Interviewer: The target is bacterial large ribosomal subunit protein uL18: MAKTTSGLNQRKRRHIRVRKKVAGTSDRPRLSVFRSANHIYAQVIDDDNGNTIASASTVEADINQQKDGKTKVEIAAIVGKLAGERATEKGVNKVVFDRAGFKYHGRVKALAEGARKAGLDF

The starting nanobody, numbered sequentially, is: QVQLQESGGGLVQPGGSLRLSCAASGFISLVLVMSWVRQAPGEGREWVSDILVVNDATFYADSVKGRFTIARDNVKNTLYLLMDSLKSDDTAVYYCARFALGDDGEVDKPEIHWGQGTQVTVSS

Predicted complex (target, then binder):
Amino acid sequence: MAKTTSGLNQRKRRHIRVRKKVAGTSDRPRLSVFRSANHIYAQVIDDDNGNTIASASTVEADINQQKDGKTKVEIAAIVGKLAGERATEKGVNKVVFDRAGFKYHGRVKALAEGARKAGLDF
Amino acid sequence: QVQLQESGGGLVQPGGSLRLSCAASGFISLVLVMSWVRQAPGEGREWVSDILVVNDATFYADSVKGRFTIARDNVKNTLYLLMDSLKSDDTAVYYCARFALGDDGEVDKPEIHWGQGTQVTVSS
């Protein structure tokens, strides 16, 4: 099946469409989501200064301990809420959401909704 | 045609040090996370470390924190794992991985590229 070749071409075209960068500012930082095999990361980034204002991830012991008995979607929401709380503590109330090319679905959506519950406006 | 090539493994005594390298060639995908993962004989894969490309933020498993350092060289397109104070429990095949932006049709599945692995053996 030629899915790999077709999938690669489709990804390149989607990268072009998503290539328009989501950029944050000091007044409205960028909330970005990253995933690896074992972890999901939320980063609140001030692109003007190149600083990370707040972050949360499943690497943190308190969150990692909660994985038992929770779905990956539920954990993503917890990560988003914690990142939002930390951002709010630093005086950040408004962000732009950078889903890093992922569709607004599943864990990405849950993380964003968690951040909104923590008080972030986006 | 992406190739990830690990190097720097070998036999070392407890307390020793190694530097693993992972060079990429032919790779032009948008990479978001780079990782080291290891697999000891008869065991599943164990996450070791991640680095986020956006800001070079680093993360480590508790078992290696304080002893291992993940780093990358963007010019050489190479990922490193600096391993100090090695223990027998660190014996494993070490794999590098790159997590790139996934296809829109595969929302929850990033594109993953794995290296072939390099053996690290810690024994007296």

Designer: All structures and binding outcomes here are computed predictions, not measurements.

Interviewer: Might the binder's D103Y/D104N variant be expected to bind more poorly?

Designer: Yes, far poorer binding is expected. In CDR3, D103 has no steady contact and D104 only grazes target R17, G101 and K103, yet the variant cannot be placed reliably. Losing two negative charges may matter against so basic a target.

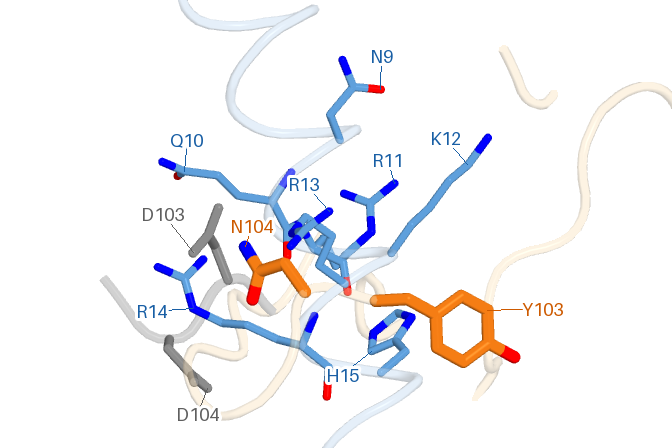
D103Y/D104N on the parent's pose near target R11, K12 and R14, with old side chains gray, new ones orange and target residues blue. The close-ups each come from a single predicted structure, whose polar contacts are dashed; the text goes by what most predictions agree on, which may be fewer bonds.

Interviewer: What is the net effect of L101N?

Designer: Essentially none is predicted. The CDR3 leucine rests against target G101; asparagine keeps that contact, hydrogen-bonds to its backbone and reaches target F102. The cost of burying a polar group may offset those additions. Leucine stays.

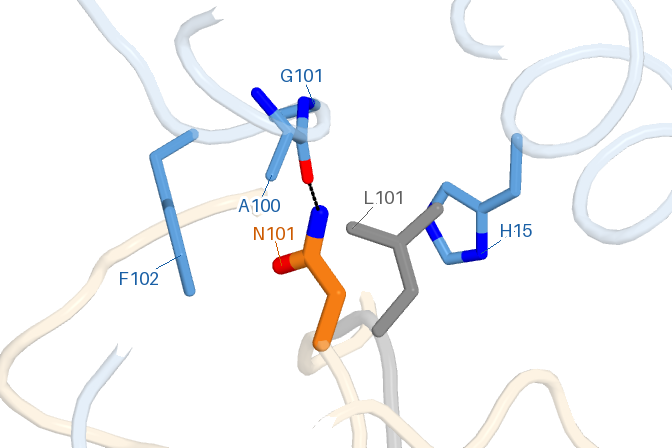
L101N beside target A100, G101 and F102.

Interviewer: Is D103P/V107P predicted to strengthen or weaken binding?

Designer: To weaken it greatly. Binder V107 only brushes target F102 and K103, but with both changes no dependable pose emerges. Two prolines could distort CDR3, and the charge at 103 is lost again.

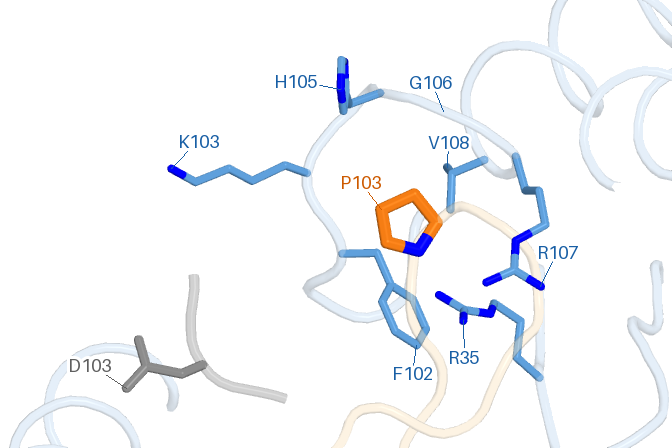
The variant containing D103P, laid onto the parent's pose, with target R35, F102 and K103.

Interviewer: Should D103H alone be considered a gain-of-binding variant?

Designer: No, predicted binding falls sharply, leaving the pose uncertain. Direct contacts don't explain it. Every replacement of D103 removes a negative charge, so longer-range attraction to the target is a plausible reason.

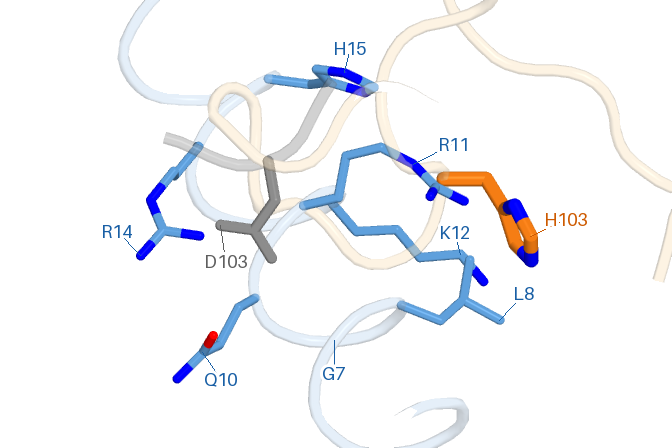
D103H on the parent's pose near target R11, K12 and R14.

Interviewer: Tell me what D50N/D103Y does to affinity.

Designer: It lowers predicted affinity steeply, with no reliable pose. In CDR2, D50 hydrogen-bonds to target S36 and Y41. Asparagine could disturb those bonds, but losing D103 might suffice to explain the result.

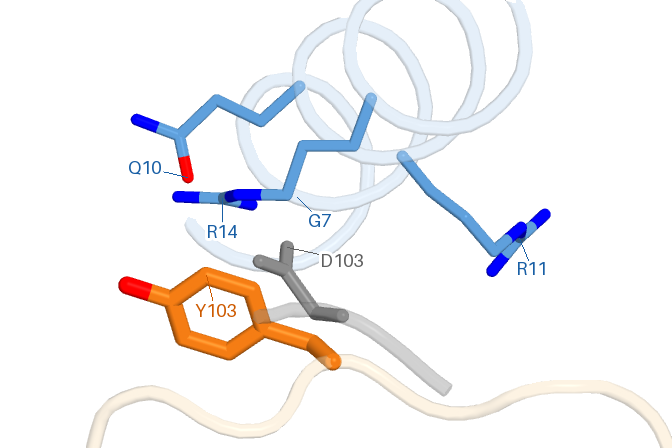
D103Y on the parent's pose near target Q10, R11 and R14.

Interviewer: After L32F/A57D, does the binder attach better?

Designer: No, it is expected to attach far less well. Binder L32 lies against target F102, and binder A57 skims target Q43. The variant has no trustworthy placement; either a crowding ring or a poorly placed charge could be responsible.

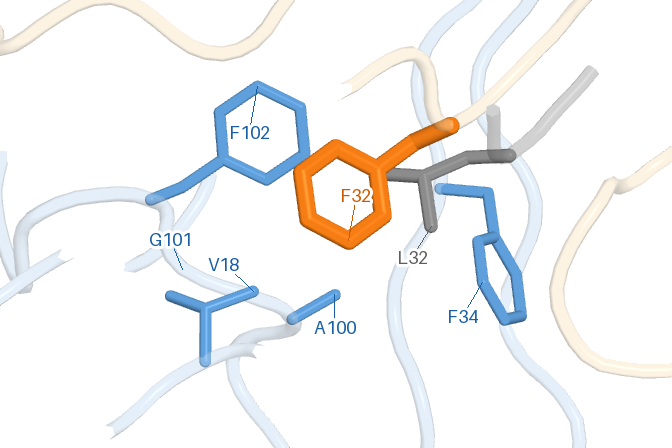
L32F among target V18, F34 and F102.

Interviewer: Might S35K/L52M bind more poorly?

Designer: Yes, much poorer binding is predicted. Binder S35 lightly touches target S36, while binder L52 nestles against target F34, Y41 and Q43. No convincing pose remains. A long, charged lysine may not fit where serine does, though methionine's share is unresolved.

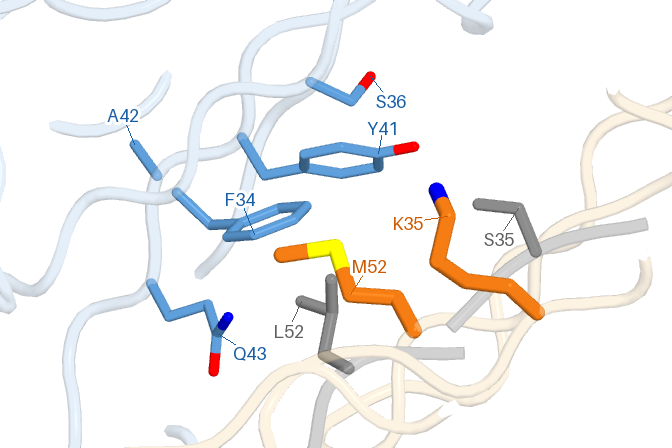
S35K/L52M with target F34, S36, Y41 and Q43.

Interviewer: What is the net effect of giving the parent G102P?

Designer: A net gain in predicted binding. The CDR3 glycine has no lasting contact, whereas proline's backbone hydrogen-bonds to target R19, and binder L101 now meets target A100. Proline restricts the backbone and may hold the loop in a suitable shape. This variant becomes the parent.

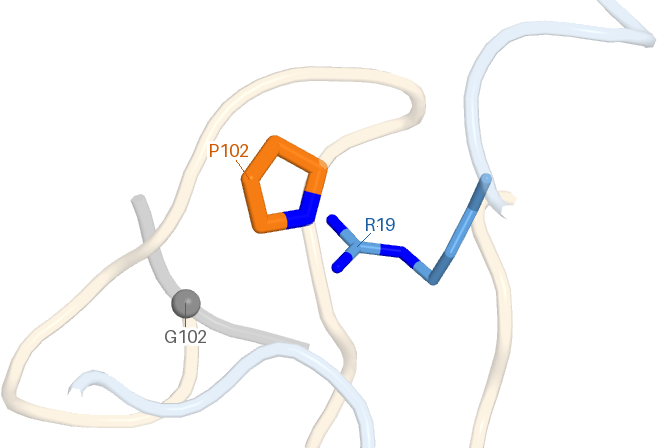
G102P beside target R19, with the old binder laid onto the new pose.

Interviewer: Is L30N predicted to strengthen or weaken this parent's binding?

Designer: To weaken it severely. In CDR1, L30 only grazes target R19, yet the variant cannot be positioned with confidence. So slight a contact doesn't explain the loss. The parent stands.

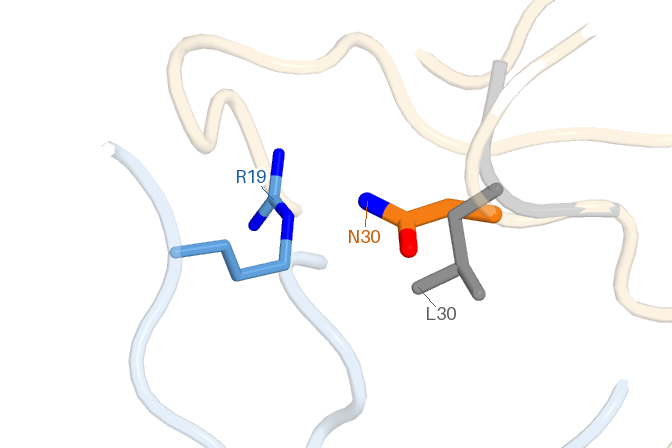
L30N on the parent's pose beside target R19.

Interviewer: Should D50P count as a gain-of-binding variant?

Designer: No, the modelled loss is large, and the pose becomes unreliable. Binder D50 leans on target Y41 and hydrogen-bonds to both it and target S36. Proline's side chain cannot make those bonds and may also distort the strand.

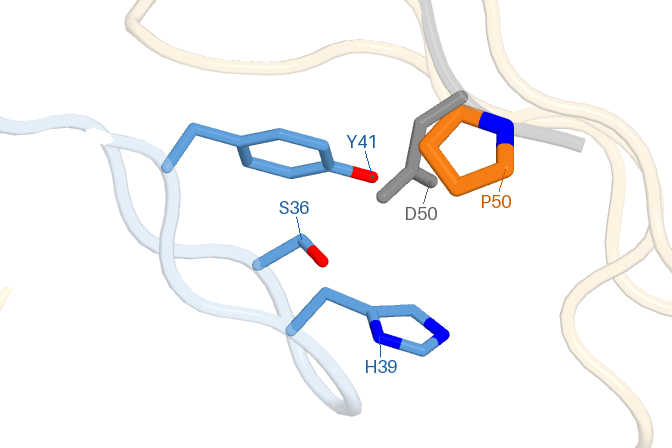
D50P on the parent's pose near target S36, H39 and Y41.

Interviewer: Tell me what G105E/K109E does to affinity.

Designer: It raises predicted affinity. Binder K109 scarcely reaches target R35 and F102, while E109 forms salt bridges with target R35 and R107. Binder position 105 gives up a backbone hydrogen bond to target R19 and just brushes target G101. Nearby, binder E106 gains contact with target G101, and binder V107 loses its packing against target F102. Reversing the charge beside two arginines is the likeliest benefit, though neither change is isolated. Both carry forward.

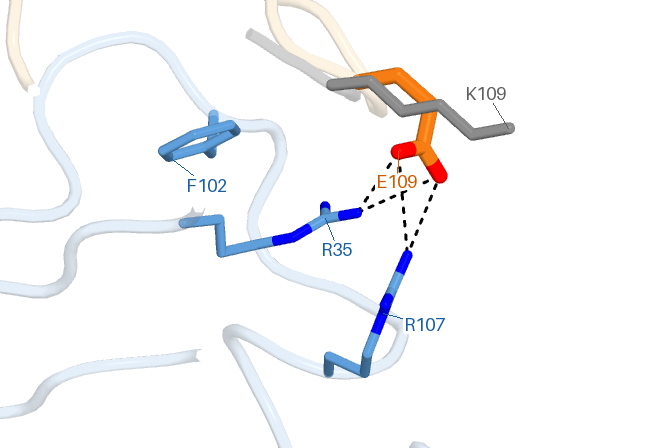
K109E with target R35, F102 and R107.

Interviewer: Does the binder attach better after F99L?

Designer: No, predicted attachment is far worse. In CDR3, F99 covers target S36 and A37; leucine reaches only S36. The pose shifts, and binder L101 and E106 lose their packing against target A100 and G101, respectively. The ring may help seat the whole loop, and it stays.

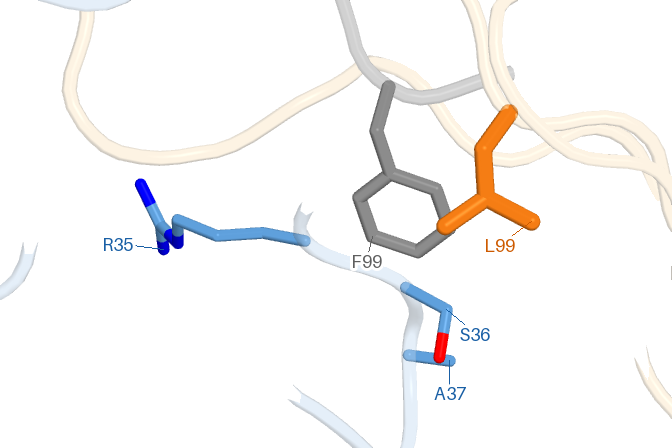
F99L beside target R35, S36 and A37.

Interviewer: Might L30N be expected to bind more poorly than the current parent?

Designer: No, this time better binding is predicted, and the change is kept. Binder L30 skims target R19; asparagine skims target R19 and A100. These faint contacts don't explain the reversal. The parent now carries G105E/K109E, so the effect at position 30 appears to depend on CDR3.

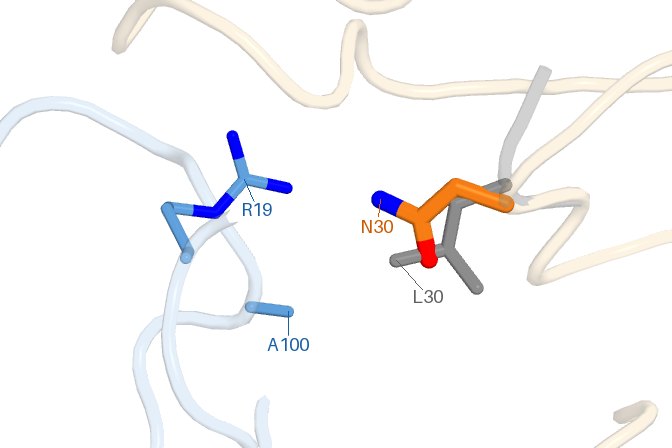
L30N near target R19 and A100, with the old binder laid onto the new pose.

Interviewer: What is the net effect of L52T?

Designer: A large loss in computed binding. Leucine spans target F34, Y41 and Q43, but threonine retains only F34. Binder V33 also loses target S36, and binder V54 loses target I45. The shorter, more polar side chain probably underfills this aromatic patch. Leucine stays.

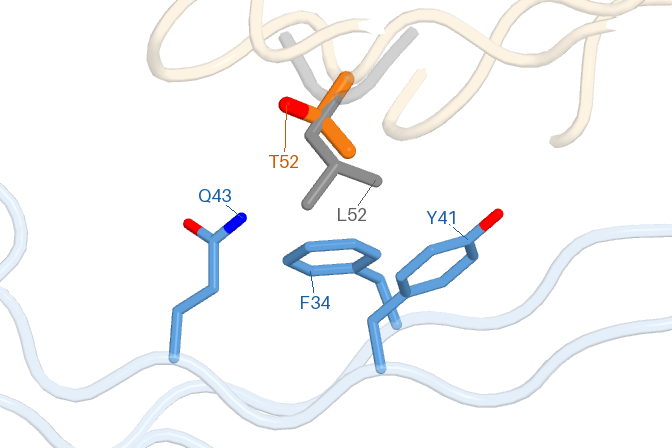
L52T against target F34, Y41 and Q43.

Interviewer: Is E105D predicted to strengthen or weaken binding?

Designer: Neither; predicted binding stays about the same. Either acid only brushes target R19 and G101, although binder E106 loses its packing against target G101. With charge preserved, length seems to matter little here. The parent keeps glutamate.

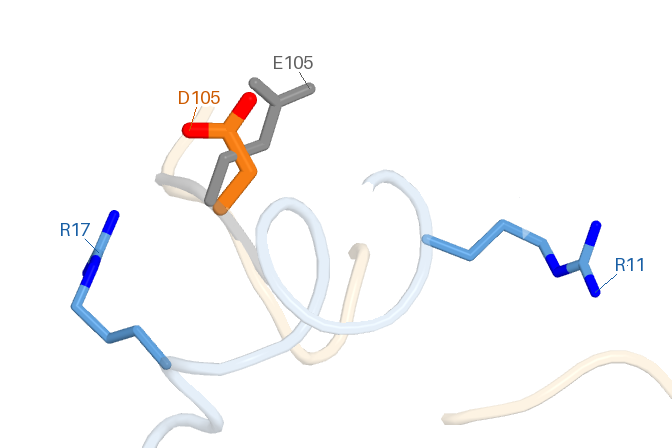
E105D near target R11 and R17.

Interviewer: Which design ranks best overall?

Designer: L30N/G102P/G105E/K109E, predicted to bind far better than the start, with a confidently modelled interface: QVQLQESGGGLVQPGGSLRLSCAASGFISNVLVMSWVRQAPGEGREWVSDILVVNDATFYADSVKGRFTIARDNVKNTLYLLMDSLKSDDTAVYYCARFALPDDEEVDEPEIHWGQGTQVTVSS

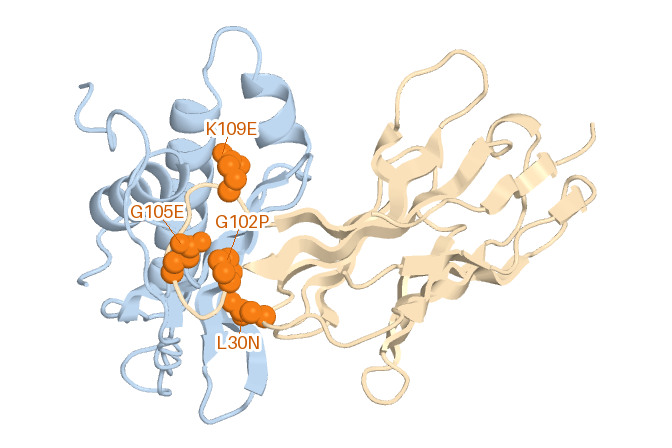
The final complex, with the target pale blue, the binder pale orange and the L30N/G102P/G105E/K109E side chains as orange spheres.

Interviewer: What does this target want from a binder?

Designer: Against the target's strands, the predictions favor leucine at binder position 52 for hydrophobic packing and aspartate at 50 for hydrogen bonds. They also favor phenylalanine at 99, over target S36 and A37. Binder W47, V54, N55 and F59 add contacts, though no variant tests them.

In CDR3, they favor proline at 102, its backbone bonding to target R19, and acidic side chains: D103, plus E109 facing target R35 and R107, with either acid at 105. Asparagine at binder position 30 is favored only alongside G105E/K109E.

They disfavor smaller side chains at binder positions 52 and 99, proline at 50, and removing the aspartate at 103, even when it shows no steady contact.